The target is the phage antirepressor from Xylella fastidiosa.

Target sequence: MTQLPAAVCFSGKSLSIIDRDGVPHLSARDLAHALGYADERSVLRIYNRHSEEFTYQMTLVVNLTTVTGDKPTRLFNPRGCHMVSMFARTSVAAAFRRWVLDVLEFMPSIRKTGGYSASHPPAVTLTEEEAFNLYALLRMVAGHLSRERIEPIEQALRLMHSPLTGAVSDLWREVGPRAKRMEDIAERCRNAFYRLR

Starting binder sequence: SLEGMSPEELIEAIEEEFKEFKRLFRKFKSGKGPVSDPVRSAMKIAKMIHVFLTKHLLVSEKILRRFIRLTVEVFDEFIEFLEYIS

Folding the sequences together gives this model.
């Protein structure tokens, strides 16, 4: 498998990835969804108001084939997503900006001219795609095991006197730190991979 | 498909693939297998855990406790693997 994942998760929301030359793009609709807007109009309004600040690489319009015909759709690369999020006034915008830097910015193929995976015999030789896919998947799993994600569920269960409260508490207290450690190690492997490539 | 599995079926699938992961990791460490084999197995397990976390979090306490114990074992092994290849 040499392609970017077809979808990623942010804050429980599934976002479709449109792969263009190894660079992940989000549609204006998915970007709006991620930022907590009802539809793409809010994102398009931000873009139109600030269009001079977007470089030609940050955004483009493509025709996507739908059931009702071709629909011109504005796409944003990771820098474009970050730029739009700078102007968003929603409560999730700060978290989304960090996620863009942690996930989308590091998704692009590292098949750029130059580096390769680490090559220490009998040490690891991961392909660029394996490194990206492993990191992205572990990042997504760790996101579901964060205190921010789980603690509200535990609190709701506690208020309902649910017998699940203790188990849900144990889930994030026992599994969460391990997920975080895995995410941190994978990030270090990915950063070392970049330096060796 | 994974989306159609019950929580018990999903836990069993994780257990079976985890046995395979450990075998592949051992082969890799001994120089008898490529690193891609345990990586692909780890990705399968991570997908199954993701499905459980998104669709089956509110199951019986017994099932959730079983999932927690299994996931701790899996993540401890994944940490060892990631440290080995780092």
């Amino acid at each position: 498998m040499t392609q970017l994942p077809a979808a990623v998760c942010f804050s429980g929301k599934s976002l479709s990835i449109i792969d263009r030359d190894g660079v992940p793009h989000l549609s204006a609709r998915d970007l709006a969804h991620a930022l907590g807007y009802a539809d793409e109009r809010s994102v398009l309004r931000i873009y139109n108001r600030h269009s001079e600040e977007f470089t030609y690489q940050m955004t483009l319009v493509v025709n996507l084939t739908t059931v009702t015909g071709d629909k011109p759709t504005r796409l944003f690369n990771p820098r474009g997503c970050h730029m739009v999020s700078m102007f968003a006034r929603t409560s999730v915008a700060a978290a989304f900006r960090r996620w863009v830097l942690d996930v989308l910015e590091f998704m692009p193929s590292i098949r750029k001219t130059g580096g390769y995976s680490a090559s220490h015999p009998p040490a690891v030789t991961l392909t660029e795609e394996e490194a990206f896919n492993l990191y992205a998947l572990l990042r997504m799993v760790a996101g579901h095991l964060s205190r921010e994600r789980i603690e509200p569920i535990e609190q709701a269960l506690r208020l309902m006197h649910s017998p699940l409260t203790g188990a849900v508490s144990d889930l994030w207290r026992e599994v969460g730190p391990r997920a975080k450690r895995m995410e941190d190690i994978a990030e270090r492997c990915r950063n070392a991979f970049y330096r060796l490539r | 498909s994974l989306e159609g599995m019950s929580p018990e079926e999903l836990i069993e699938a994780i257990e079976e693939e985890f046995k395979e992961f450990k075998r592949l990791f051992r082969k890799f460490k001994s120089g008898k297998g490529p690193v891609s084999d345990p990586v692909r197995s780890a990705m399968k397990i991570a997908k199954m855990i993701h499905v459980f976390l998104t669709k089956h979090l509110l199951v019986s306490e017994k099932i959730l406790r079983r999932f927690i114990r299994l996931t701790v074992e899996v993540f401890d092994e994944f940490i060892e693997f990631l440290e080995y290849i780092s």

All structures and outcomes here are computed predictions, plausible but untested by experiment.

## Candidate 1: position 75

The mutation is F to Y at position 75, in the binder's third helix, where phenylalanine sits among target L145, V175, R178, A179 and M182. The candidate underperforms the starting design in silico, so the start remains the incumbent. Tyrosine reaches target V141 but loses L145 and A179. Its hydroxyl probably suits this largely nonpolar pocket poorly.

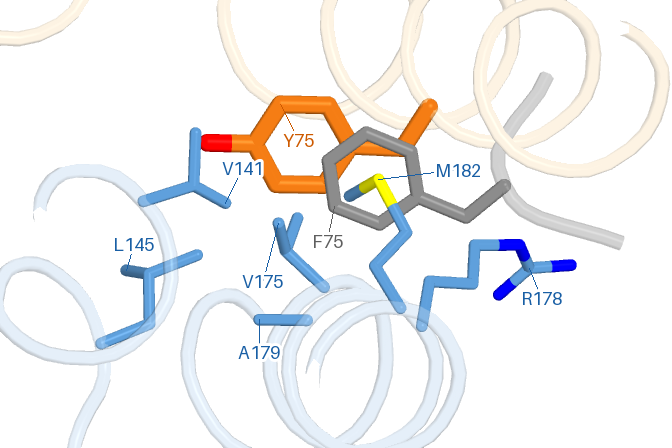
F to Y at position 75 among target V141, L145, V175, R178, A179 and M182, with the old side chain gray, the new one orange and target residues blue. Each close-up shows one of several predicted models, with close polar atoms joined by dashes; the text goes by what most predictions agree on, which may be fewer bonds.

## Candidate 2: position 35

V to Y at position 35 enlarges a second-helix residue that rests on target V124 and L126. This is predicted to improve binding, and the candidate becomes the incumbent. Tyrosine only grazes target E128 and A131, but binder V39 gains contact with target E130 and L134, and binder R40 with E130. The benefit may come from these neighbors settling against the target.

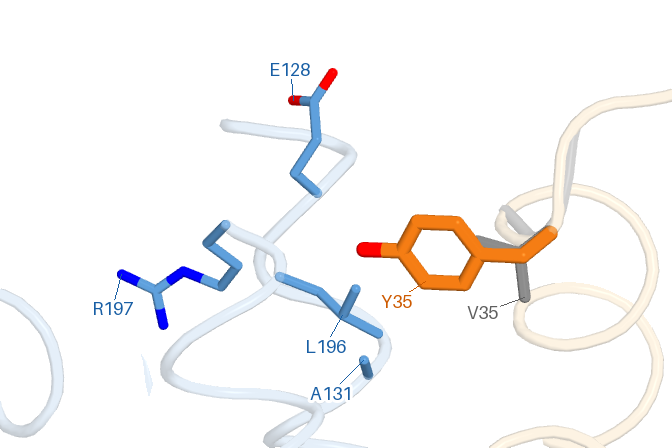
V to Y at position 35 near target E128 and A131, with the old binder overlaid on the new pose.

## Candidate 3: positions 72 and 75

This candidate combines V to E at position 72 with F to E at position 75. The valine touches target R178, while the phenylalanine occupies the pocket around V175 and M182. The pair underperforms severely in silico and is dropped. The binder cannot be placed reliably, so its new contacts are unknown. Burying a charge in the pocket is a likely cost, though the two mutations cannot be judged separately.

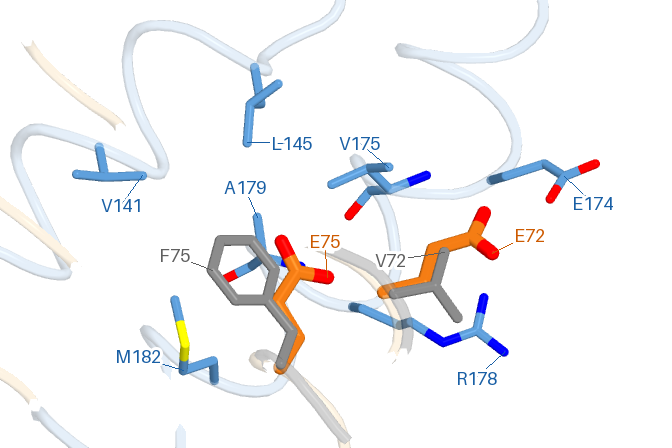
V to E at position 72 and F to E at position 75, overlaid on the earlier pose near target V175, R178 and M182.

## Candidate 4: position 42

A to V at position 42 alters a second-helix residue lying against target L134. Predicted binding is essentially unchanged, and alanine stays. Valine only brushes L134. Binder Y35 and V39 pick up target L126, while V39 loses E130 and L134, so gains and losses may cancel.

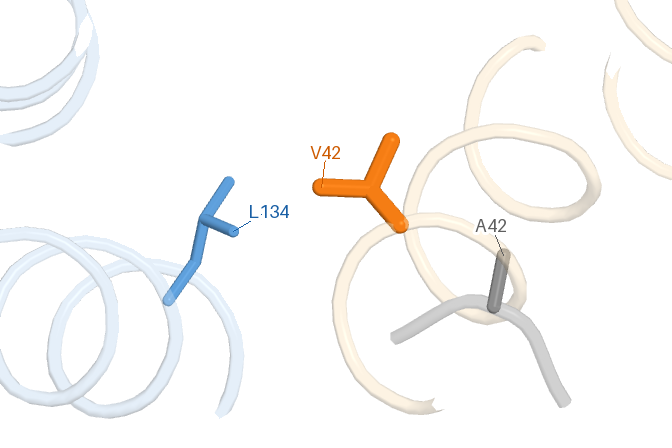
A to V at position 42 beside target L134.

## Candidate 5: position 40

In the second helix, R to D at position 40 replaces an arginine that forms a salt bridge with target E130. The mutation is predicted to impair binding greatly and is not kept. Aspartate puts a negative charge close to E130, probably turning attraction into repulsion. Binder F75 also loses touch with target L145.

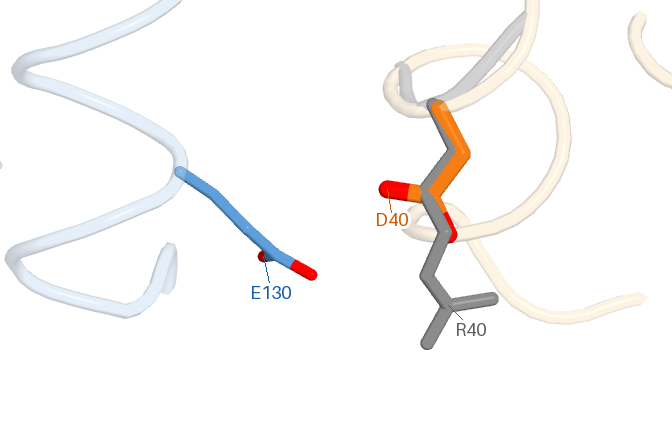
R to D at position 40 near target E130, with the old binder overlaid on the new pose.

## Candidate 6: position 43

M to R at position 43 changes a second-helix side chain that spans target E130, N133, L134 and L137. In silico, the candidate underperforms the incumbent, so methionine stays. Arginine retains only L134 and forms no salt bridge with E130. Its charged tip seems a poor substitute for methionine's flexible, nonpolar surface.

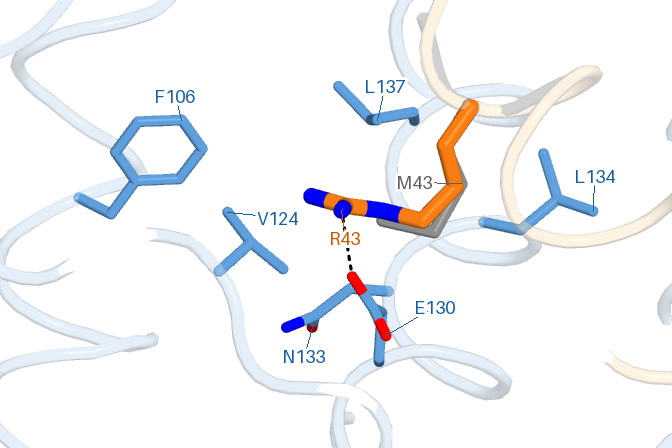
M to R at position 43 with target E130, N133, L134 and L137.

## Candidate 7: position 39

The mutation is V to K at position 39, where the second helix meets target E130 and L134. It is predicted to impair binding and is set aside. Lysine touches the same residues, but the binder shifts and its R40 loses the salt bridge to E130. The added positive charge may disturb an existing pairing without replacing it.

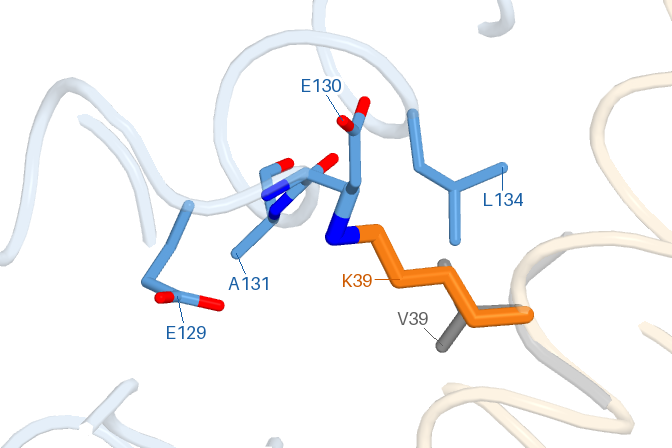
V to K at position 39 near target E130 and L134, with the old binder overlaid on the new pose.

## Candidate 8: position 50

H to Y at position 50 replaces a second-helix histidine that touches target M140 and hydrogen-bonds to H144. The candidate outperforms the incumbent in silico and takes its place. Tyrosine gives up the hydrogen bond but lies against target F106, I110, M140, V141 and H144. Broader coverage of this mostly hydrophobic patch probably outweighs the lost bond.

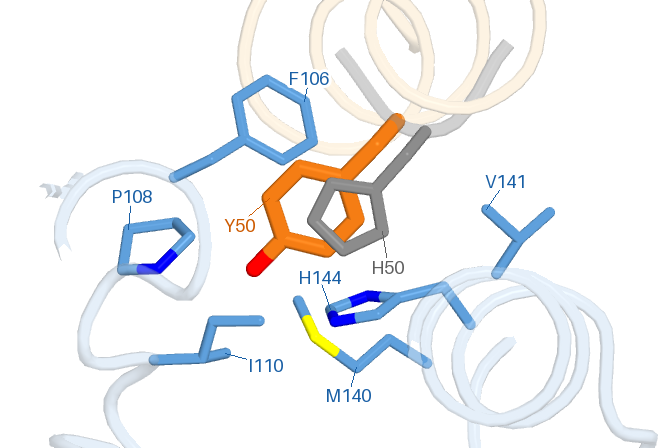
H to Y at position 50 among target F106, I110, M140, V141 and H144.

## Candidate 9: positions 40 and 43

R to E at position 40 comes with M to I at position 43. In the incumbent, the arginine pairs with target E130 and the methionine covers L134 and L137. Together the mutations are predicted to impair binding sharply, and neither is kept. Glutamate sits against the like-charged E130, while isoleucine touches E130 and L134 but misses L137. Repulsion would fit the earlier aspartate result, although isoleucine may contribute too.

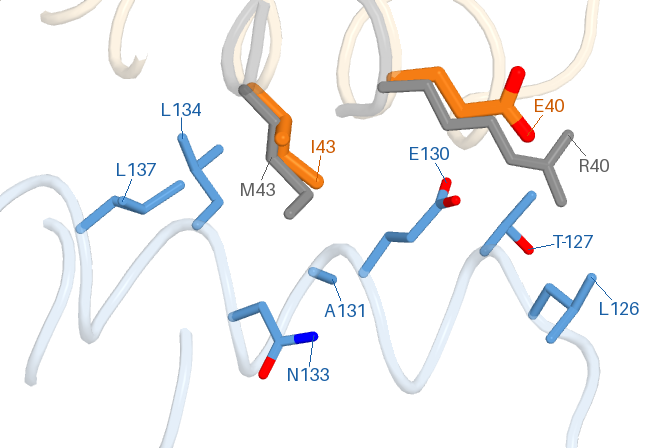
R to E at position 40 and M to I at position 43 near target E130, L134 and L137.

## Candidate 10: position 84

Y to E at position 84 affects a residue near the end of the third helix with no lasting target contact. The candidate performs about as well as the incumbent in silico, and tyrosine stays. Glutamate also remains clear of the target, which probably explains why so different a side chain is tolerated.

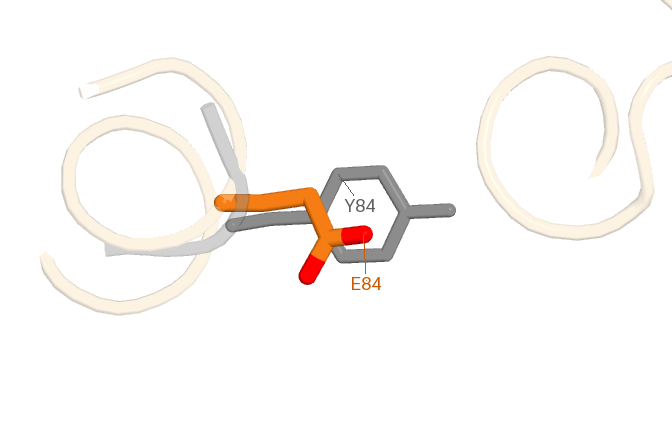
Y to E at position 84, with no target residue near enough to show.

## Candidate 11: positions 46 and 64

This candidate pairs A to F at position 46, in the second helix, with L to F at position 64, in the third. The alanine touches target L137, and the leucine touches L164, A167 and V168. It underperforms by a wide margin in silico, and the incumbent stands. Binder F46 reaches target L134, L137, L138 and M182. Binder F64 trades target L164 for L171, which binder F67 no longer touches. Either ring may crowd the interface despite the added contacts.

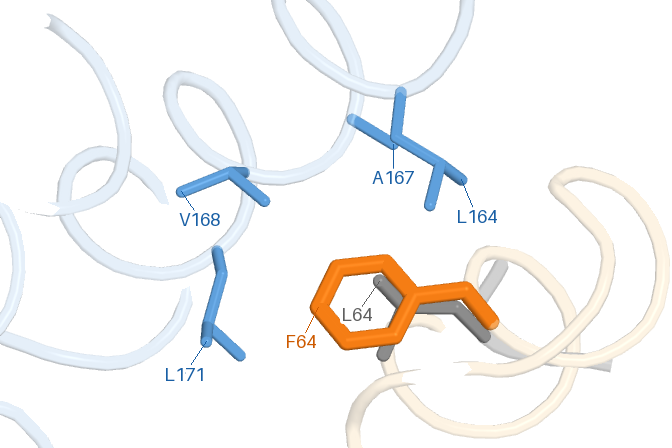
L to F at position 64 with target L164, A167, V168 and L171.

## Candidate 12: positions 46 and 47

A to W at position 46 accompanies K to L at position 47. Both old residues touch target L137, and the lysine also contacts F106 and hydrogen-bonds to the backbone of D102. The combination is predicted to impair binding heavily and is discarded. Tryptophan meets target L137, L138 and M182, leucine finds no stable partner, and the binder moves on the target. Excess bulk, the loss of lysine's contacts, or both could be responsible.

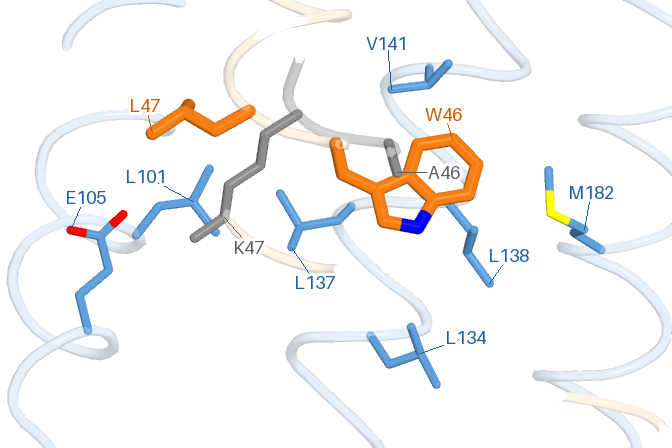
A to W at position 46 and K to L at position 47 near target L137, L138 and M182.

## Candidate 13: position 85

I to A at position 85 shortens a residue at the end of the third helix that leans on target F193. Little changes in predicted binding, so isoleucine is retained. Alanine makes no consistent target contact, suggesting that the F193 interaction contributes little.

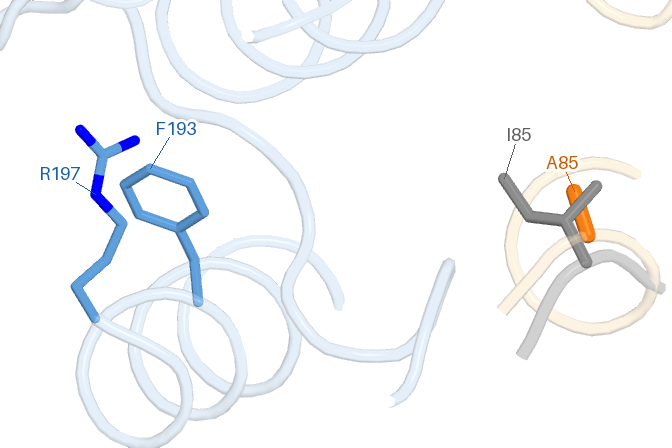
I to A at position 85 near target F193 and R197.

## Candidate 14: positions 35 and 78

Y to V at position 35 restores the starting residue, alongside F to M at position 78 in the third helix. The tyrosine touches target T127 and A131 and hydrogen-bonds to the T127 backbone, while the phenylalanine contacts L138 and M182. This candidate outperforms the incumbent in silico, and both mutations carry forward.

Valine lies along target V124, T125 and L126 and makes a backbone-to-backbone hydrogen bond with A123. Binder F28 and P34 join in, touching target V124 and P122 respectively. Methionine keeps only M182. Closer engagement of the target loop may help, but tyrosine ranks above valine in candidate 2, and neither mutation can take the credit alone.

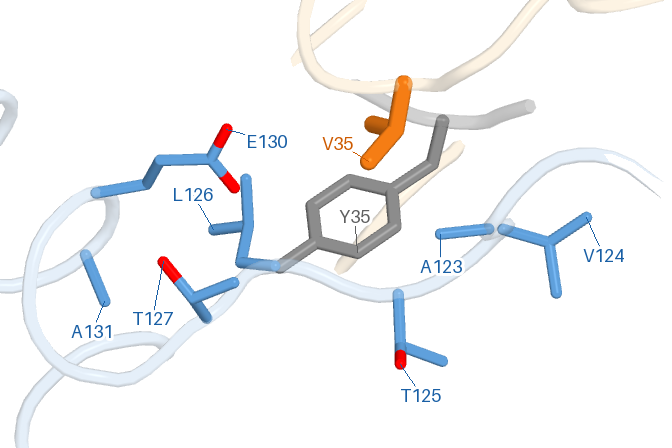
Y to V at position 35 beside target A123, V124, T125, L126 and T127.

## Candidate 15: position 46

A to L at position 46 enlarges the alanine facing target L137. The result is roughly level with the incumbent in silico, and alanine stays. Leucine adds target L138 and V141, so the extra contacts do not account for the outcome. The site appears to have room for a medium aliphatic side chain without rewarding it.

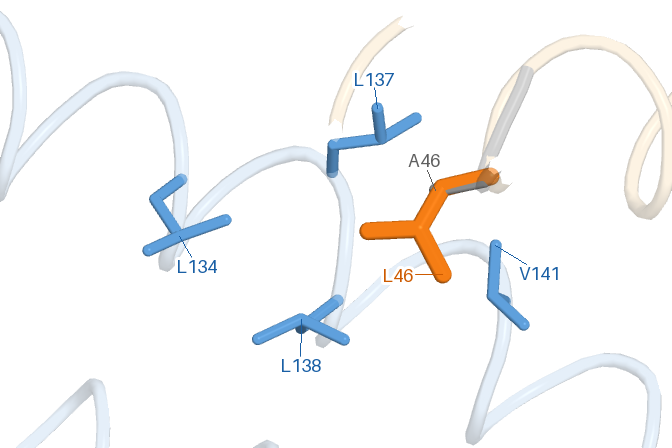
A to L at position 46 with target L134, L137, L138 and V141.

## The final design and what the target favors

Candidate 14 is the best overall. It far outperforms the start in silico, and its interface is modelled with confidence. Its net mutations are H to Y at position 50 and F to M at position 78.

Final binder sequence: SLEGMSPEELIEAIEEEFKEFKRLFRKFKSGKGPVSDPVRSAMKIAKMIYVFLTKHLLVSEKILRRFIRLTVEVFDEMIEFLEYIS

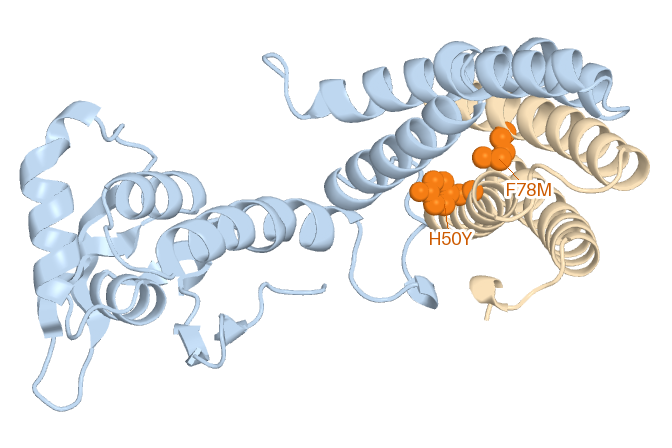
The final complex, with the target pale blue, the binder pale orange and side chains that differ from the start as orange spheres.

The predictions favor a hydrophobic face across the binder's second and third helices. It includes phenylalanine at 75 in the pocket around target V175 and M182, methionine at 43 over L134 and L137, and tyrosine at 50 against M140 and H144. Binder I68, I79 and L82 extend this face. Valine at 35, beside the target loop, is favored in combination with methionine at 78.

At the edges, the predictions favor complementary charge. Arginine is preferred to an acidic residue at binder position 40, although its salt bridge to target E130 is not among the final contacts. Binder R65, D76 and E83 pair with target D170, R178 and R181 respectively, but no candidate tests them.

Binder positions 42, 84 and 85 tolerate the mutations tried, and 46 accepts alanine or leucine. The predictions argue against tyrosine at 75, lysine at 39, arginine at 43 and negative charge at 40. Glutamates at 72 and 75 and large aromatic rings at 46 also look unfavorable, though that evidence comes only from paired mutations.